# Mutating a nanobody against a cyanobacterial phycobilisome protein

The target was a phycobilisome protein from Cyanobacteriota.

Target sequence: MLQDARTIRYYQRITDTLVDYWHKGYRSDELRLYLEGYITSLRHSGAIESYLINQLEQESLRFLYDTSNFVVAQPEVETDYY

Starting nanobody, numbered sequentially along the chain: QVQLQESGGGLVQPGGSLRLSCAASGFTFSLAWMSWVRQAPGKGLEVVSDINHKGDIIYYADSVRGRFTISRDNAKNTLYLQMNSLKPEDTAVYYCAKLRYTVTDYEILYRGPGTQVTVSS

Nothing was measured experimentally; all structures and binding effects were predicted by computation.

## Candidate 1

The nanobody first received p.Trp33Tyr/p.His53Trp/p.Ile58Tyr. In CDR1, Trp33 had rested against target Ile8, Tyr11 and Gln12 and hydrogen-bonded to Thr15. In CDR2, His53 had met target Phe63 and Asn69, while Ile58 grazed Ile8.

This candidate was predicted to bind far more weakly than the start, which remained the running best. It could not be placed reliably, leaving the responsible mutation unknown.

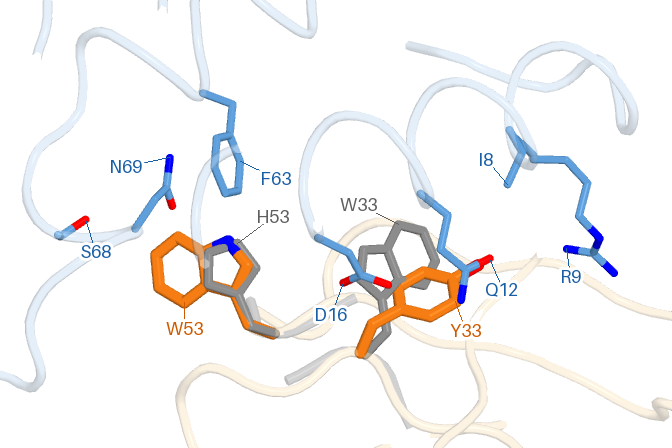
Mutations p.Trp33Tyr/p.His53Trp are overlaid on the earlier pose, with old side chains gray, new ones orange and target residues, including Gln12, Phe63 and Asn69, blue. Each close-up shows one of several predicted models, with close polar atoms joined by dashes; only those that persist from model to model count as bonds in the text.

## Candidate 2

Next came p.Ala32Lys/p.Ile57Val. Ala32 in CDR1 had no stable partner, whereas Ile57 in CDR2 had leaned on target Leu2, Ile8 and Tyr11.

The pair was expected to enhance affinity greatly and became the running best. Lys32 lay along target Asp16 and Val19 and formed a salt bridge with Asp20, while binder Trp33 also gained Asp16. Val57 made lighter contact, and binder Asp50 lost its bridge to target Arg9. Lysine's fit to the acidic patch probably outweighed the losses, though it was not tested alone.

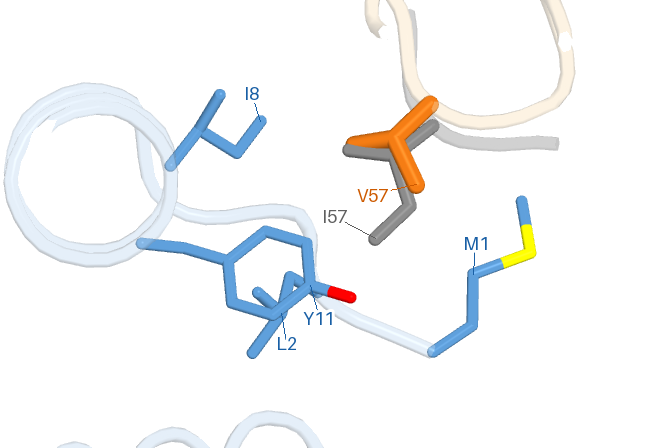
Mutation p.Ile57Val is shown beside target Leu2, Ile8 and Tyr11.

## Candidate 3

Two aromatics were replaced in p.Trp33Asn/p.Tyr101Asp. Trp33 had spanned the target helix from Ile8 to Asp16, and Tyr101 in CDR3 had engaged target Arg9, Gln12 and Arg13.

The result was far inferior by the score and was discarded. No dependable pose emerged; plausibly, two small polar groups could not replace so much ring surface.

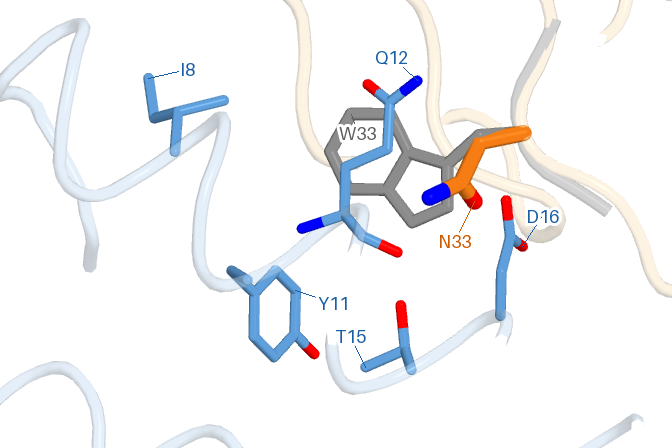
Mutation p.Trp33Asn is overlaid on the earlier pose near target Ile8, Tyr11, Gln12, Thr15 and Asp16.

## Candidate 4

In p.Asn52Ser/p.Leu99Ile/p.Val103Gly, CDR2's Asn52 had lacked a lasting contact. In CDR3, Leu99 had brushed target Gln12 and Asp16, and Val103 had brushed target Tyr10.

Predicted to bind more tightly, this became the running best. The new residues added no contacts, but binder Val57 settled against target Ile8 and Tyr11, while binder Leu31 lost Val19. The benefit may have been indirect.

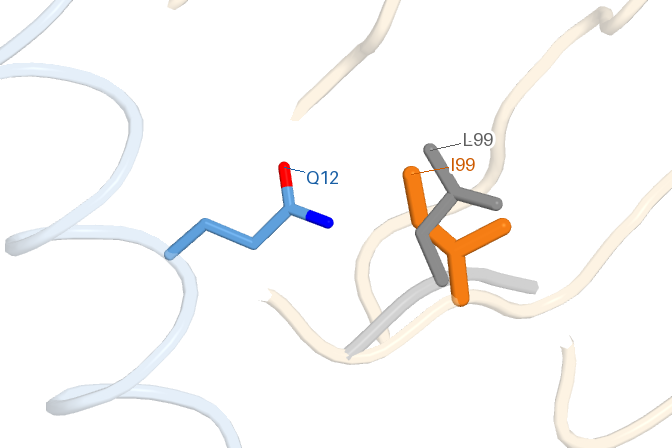
Mutation p.Leu99Ile is shown with target Gln12.

## Candidate 5

This candidate carried p.Leu31His/p.Trp33Arg/p.His53Gln. Leu31 in CDR1 had nestled against target Phe70, Val71 and Val72, Trp33 against the Ile8–Asp16 stretch, and His53 against Phe63 and Asn69.

It was expected to be a much weaker binder and was dropped. Arg33 paired with target Asp16, but the pose moved, His31 kept only Val71, Gln53 made faint contact, and binder Lys32 lost its salt bridge. New charge pairs apparently did not compensate for lost hydrophobic contact.

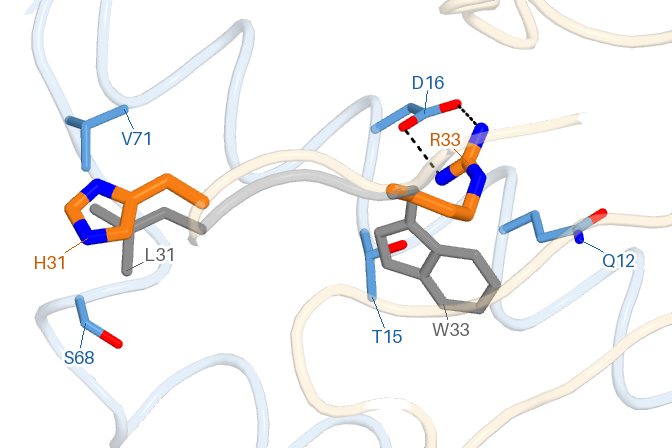
Mutations p.Trp33Arg/p.Leu31His are shown near target Gln12, Asp16 and Val71, with the old binder overlaid on the new pose.

## Candidate 6

With p.Leu31Lys/p.Leu109Ala, the nanobody exchanged one leucine lying against target Phe70, Val71 and Val72 and another, in CDR3, without a steady partner.

Predicted binding was far weaker, so neither mutation was kept. Lys31 hydrogen-bonded to the backbone of target Ser68 and Val71, and Ala109 stayed unengaged. Losing Leu31's nonpolar fit was the likelier cause.

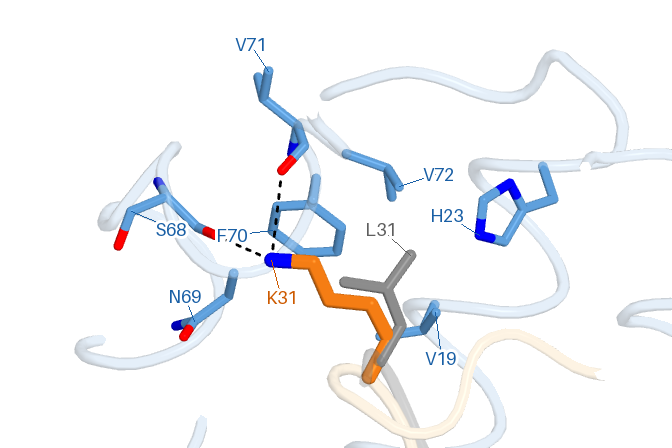
Mutation p.Leu31Lys is shown with target Val19, His23 and Ser68 through Val72.

## Candidate 7

The next combination was p.Val57Phe/p.Lys98Arg/p.Ile99His. Val57 had sat on target Ile8 and Tyr11, CDR3's Lys98 had bridged to target Asp16, and Ile99 had skimmed Gln12 and Asp16.

These mutations were expected to reduce affinity sharply and were rejected. The pose was too uncertain to interpret, although three bulkier side chains could have crowded the helix.

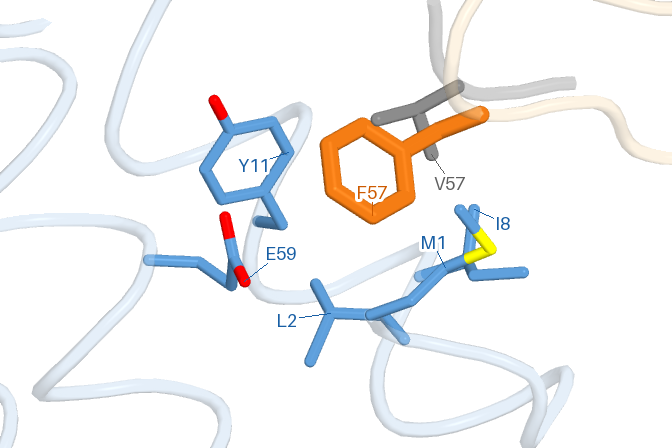
Mutation p.Val57Phe is shown near target Leu2, Ile8, Tyr11 and Glu59.

## Candidate 8

Before p.Asp50Ser/p.Ile58Leu/p.Thr102Tyr, CDR2's Asp50 had rested on target Gln12, while Ile58 and CDR3's Thr102 had only grazed target Ile8 and Arg13, respectively.

Predicted affinity was essentially unchanged, and the running best stood. All three new residues made only glancing contact, suggesting that these positions contributed little.

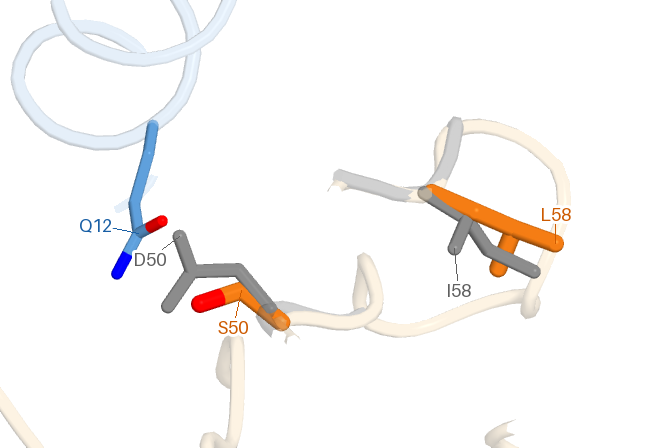
Mutations p.Asp50Ser/p.Ile58Leu are shown with target Gln12.

## Candidate 9

Adjacent CDR1 residues changed in p.Leu31Lys/p.Lys32Gly. Leu31 had covered target Phe70 through Val72, and Lys32 had held target Val19 and Asp20.

Far inferior by the score, the candidate was set aside. In an altered pose, Lys31 met target His23 and Gly32 scarcely reached Asp16. A lysine one position earlier apparently replaced neither the salt bridge nor leucine's contacts.

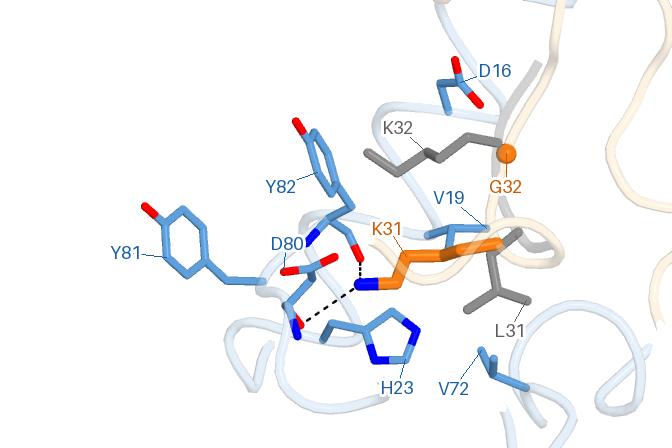
Mutations p.Leu31Lys/p.Lys32Gly are shown with target residues including Asp16, Val19, His23 and Val72.

## Candidate 10

Then came p.His53Gln/p.Thr104Asp. His53 had contacted target Phe63 and hydrogen-bonded to Asn69; Thr104 in CDR3 had just reached target Arg9.

The design was expected to be a stronger binder and became the running best. Gln53 retained Phe63 and hydrogen-bonded to target Thr15, Asp104 formed salt bridges with target Arg6 and Arg9, and binder Thr28 gained target Val72. An acid suited those arginines, though either mutation could have supplied the gain.

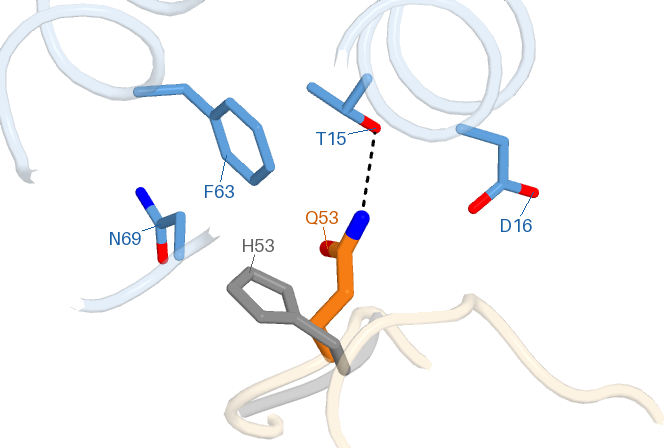
Mutation p.His53Gln is shown among target Thr15, Asp16, Phe63 and Asn69.

## Candidate 11

In p.Ile58Tyr/p.Tyr101Trp, Ile58 had been marginally touching target Ile8. Tyr101 had lain against target Arg9 and Gln12, with a backbone hydrogen bond to Arg13.

Binding was predicted to be weaker, and the pair was dropped. Tyr58 remained peripheral, Trp101 lost Gln12, and binder Asp104 lost its bridge to Arg9, which paired with binder Asp50 instead. The larger ring may have disturbed the arrangement around that arginine.

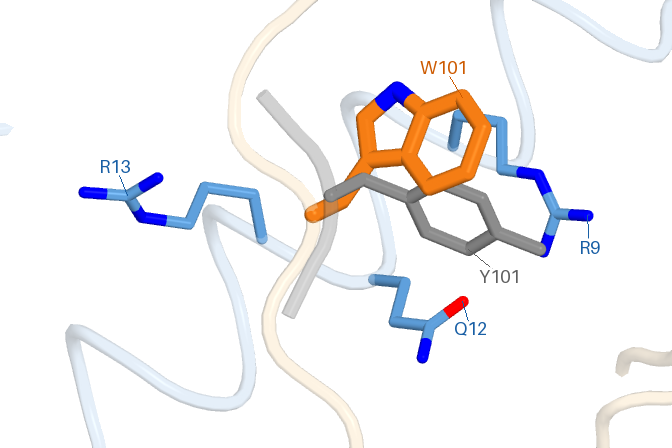
Mutation p.Tyr101Trp is shown against target Arg9, Gln12 and Arg13.

## Candidate 12

The mutations p.Ile58Pro/p.Lys98Ser replaced the isoleucine grazing target Ile8 and the lysine paired with target Asp16.

They were expected to reduce affinity and were not retained. Pro58 still grazed Ile8, but Ser98 found no partner, binder Trp33 lost Asp16, and binder Gln53 lost its bond to target Thr15. The salt bridge may have organized its neighbors, although proline could also have altered the backbone.

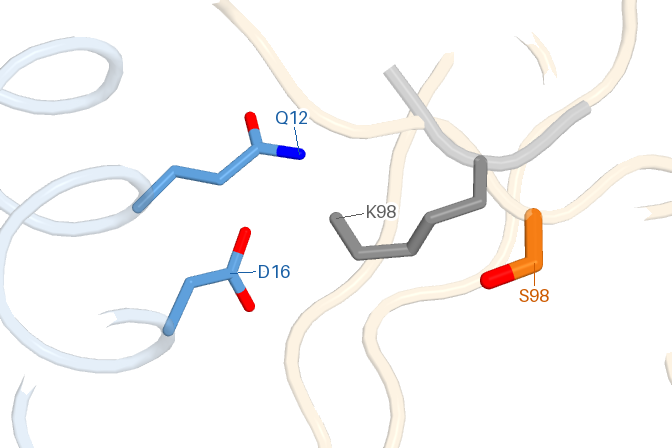
Mutation p.Lys98Ser is shown near target Gln12 and Asp16.

## Candidate 13

This candidate combined p.Thr28Val/p.Ile99Thr/p.Thr102Val. Thr28 in CDR1 had leaned on target Val72; Ile99 and Thr102 had lightly touched target Gln12 and Arg13, respectively.

It was inferior by the score, leaving the running best in place. Thr99 gained hydrogen bonds to Gln12, but Val28 loosened from Val72 and binder Gln53 lost its bond to target Thr15. Those losses perhaps outweighed the new bonds.

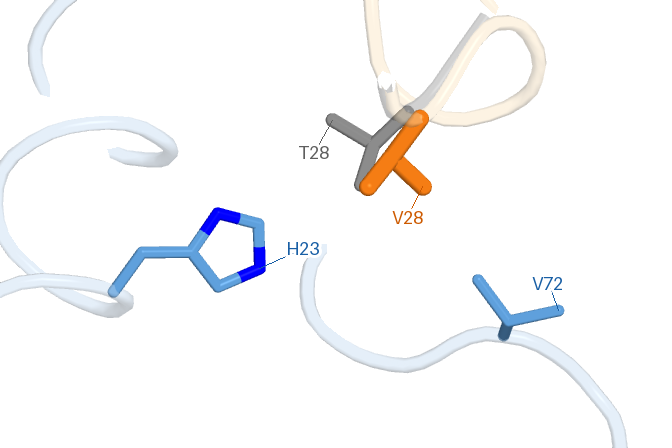
Mutation p.Thr28Val is shown beside target His23 and Val72.

## Candidate 14

Both mutations in p.Leu31Thr/p.Ser35Arg fell in CDR1. Leu31 by then contacted target Val19 as well as Phe70 through Val72, and Ser35 had skimmed target Gln12.

A large reduction in affinity was predicted, and both were discarded. Thr31 held only Val71, Arg35 had no stable partner, and the nanobody shifted, separating its Lys32 from target Asp20. Threonine was probably too small and polar, though arginine's bulk may have contributed.

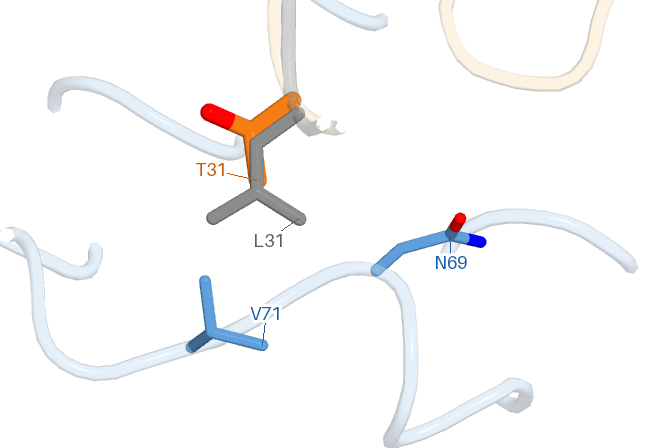
Mutation p.Leu31Thr is shown near target Asn69 and Val71, with the old binder overlaid on the new pose.

## Candidate 15

Next was p.Leu31Tyr/p.Gln53His/p.Val57Leu. Leu31 had occupied the target's Val19 and Phe70–Val72 patch, Gln53 had engaged target Thr15 and Phe63, and Val57 had covered target Ile8 and Tyr11.

Expected to be a far weaker binder, it was not adopted. Tyr31 hydrogen-bonded to target His23 but lacked Phe70 and Val71, His53 exchanged Thr15 for the target's Asn69 backbone, and Leu57 kept only Tyr11. Binder Trp33 also lost Ile8, suggesting a poorer hydrophobic fit.

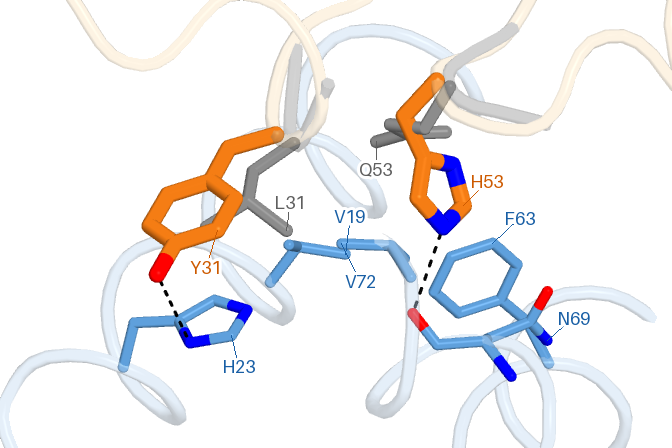
Mutations p.Leu31Tyr/p.Gln53His are shown near target Val19, His23, Phe63 and Asn69, with the old binder overlaid on the new pose.

## Candidate 16

The same positions changed in p.Leu31Ser/p.Gln53His/p.Val57Leu, again starting from Leu31 on the target's nonpolar patch, Gln53 on Thr15 and Phe63, and Val57 on Ile8 and Tyr11.

This candidate was predicted to bind much more weakly and was rejected. Ser31 reached target Val19 and Asn69 but not Phe70 through Val72, and His53 lacked the Thr15 bond, while Leu57 kept both partners. Losing Leu31 again seemed costly, though the other two mutations could have shared the blame.

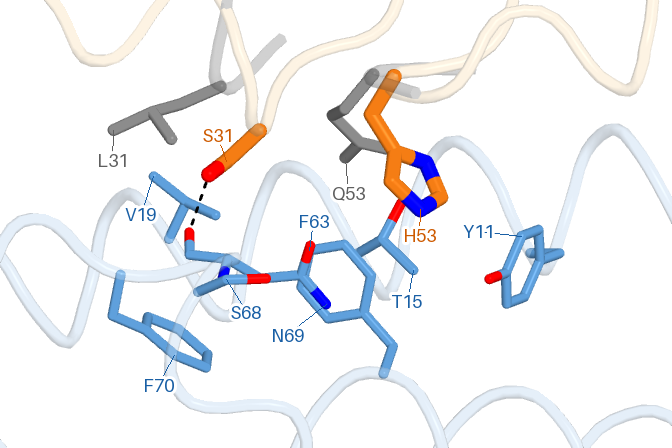
Mutations p.Leu31Ser/p.Gln53His are shown with target residues including Thr15, Val19, Phe63 and Asn69.

## The overall best design

Candidate 10 was the overall best and was predicted to bind far more tightly than the start. It carried p.Ala32Lys/p.Asn52Ser/p.His53Gln/p.Ile57Val/p.Leu99Ile/p.Val103Gly/p.Thr104Asp.

Final sequence: QVQLQESGGGLVQPGGSLRLSCAASGFTFSLKWMSWVRQAPGKGLEVVSDISQKGDVIYYADSVRGRFTISRDNAKNTLYLQMNSLKPEDTAVYYCAKIRYTGDDYEILYRGPGTQVTVSS

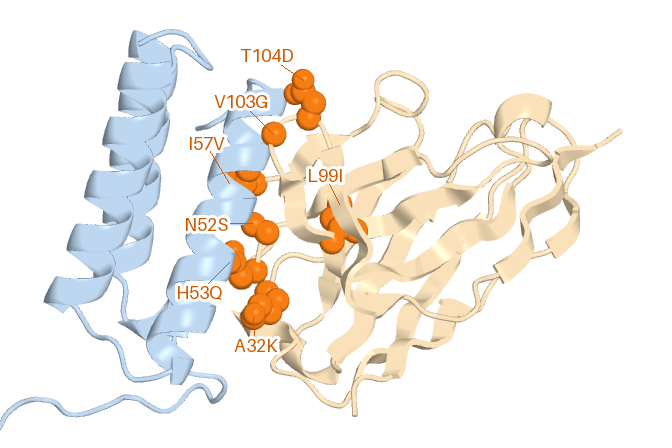
The final complex is shown with the target pale blue, the binder pale orange and side chains that differ from the start as orange spheres.

## What this target wants from a binder

The predictions favored hydrophobic anchors flanked by complementary charges. The binder's anchors were an aliphatic Leu31 against target Val19 and Phe70–Val72, a broad Trp33 ring along the Ile8–Asp16 helix, and Tyr101 against Arg9 and Gln12, supported by a compact Val57. Binder Lys32, Lys98 and Lys54 matched target Asp20, Asp16 and Asp66, respectively, while binder Asp104 matched target Arg6 and Arg9. The binder's polar Gln53 added a hydrogen bond to target Thr15.

The predictions disfavored every candidate that replaced binder Leu31, Trp33, Tyr101, Lys32 or Lys98, although those mutations always had companions. Above all, they argued against trading close nonpolar contact for an extra hydrogen bond or salt bridge.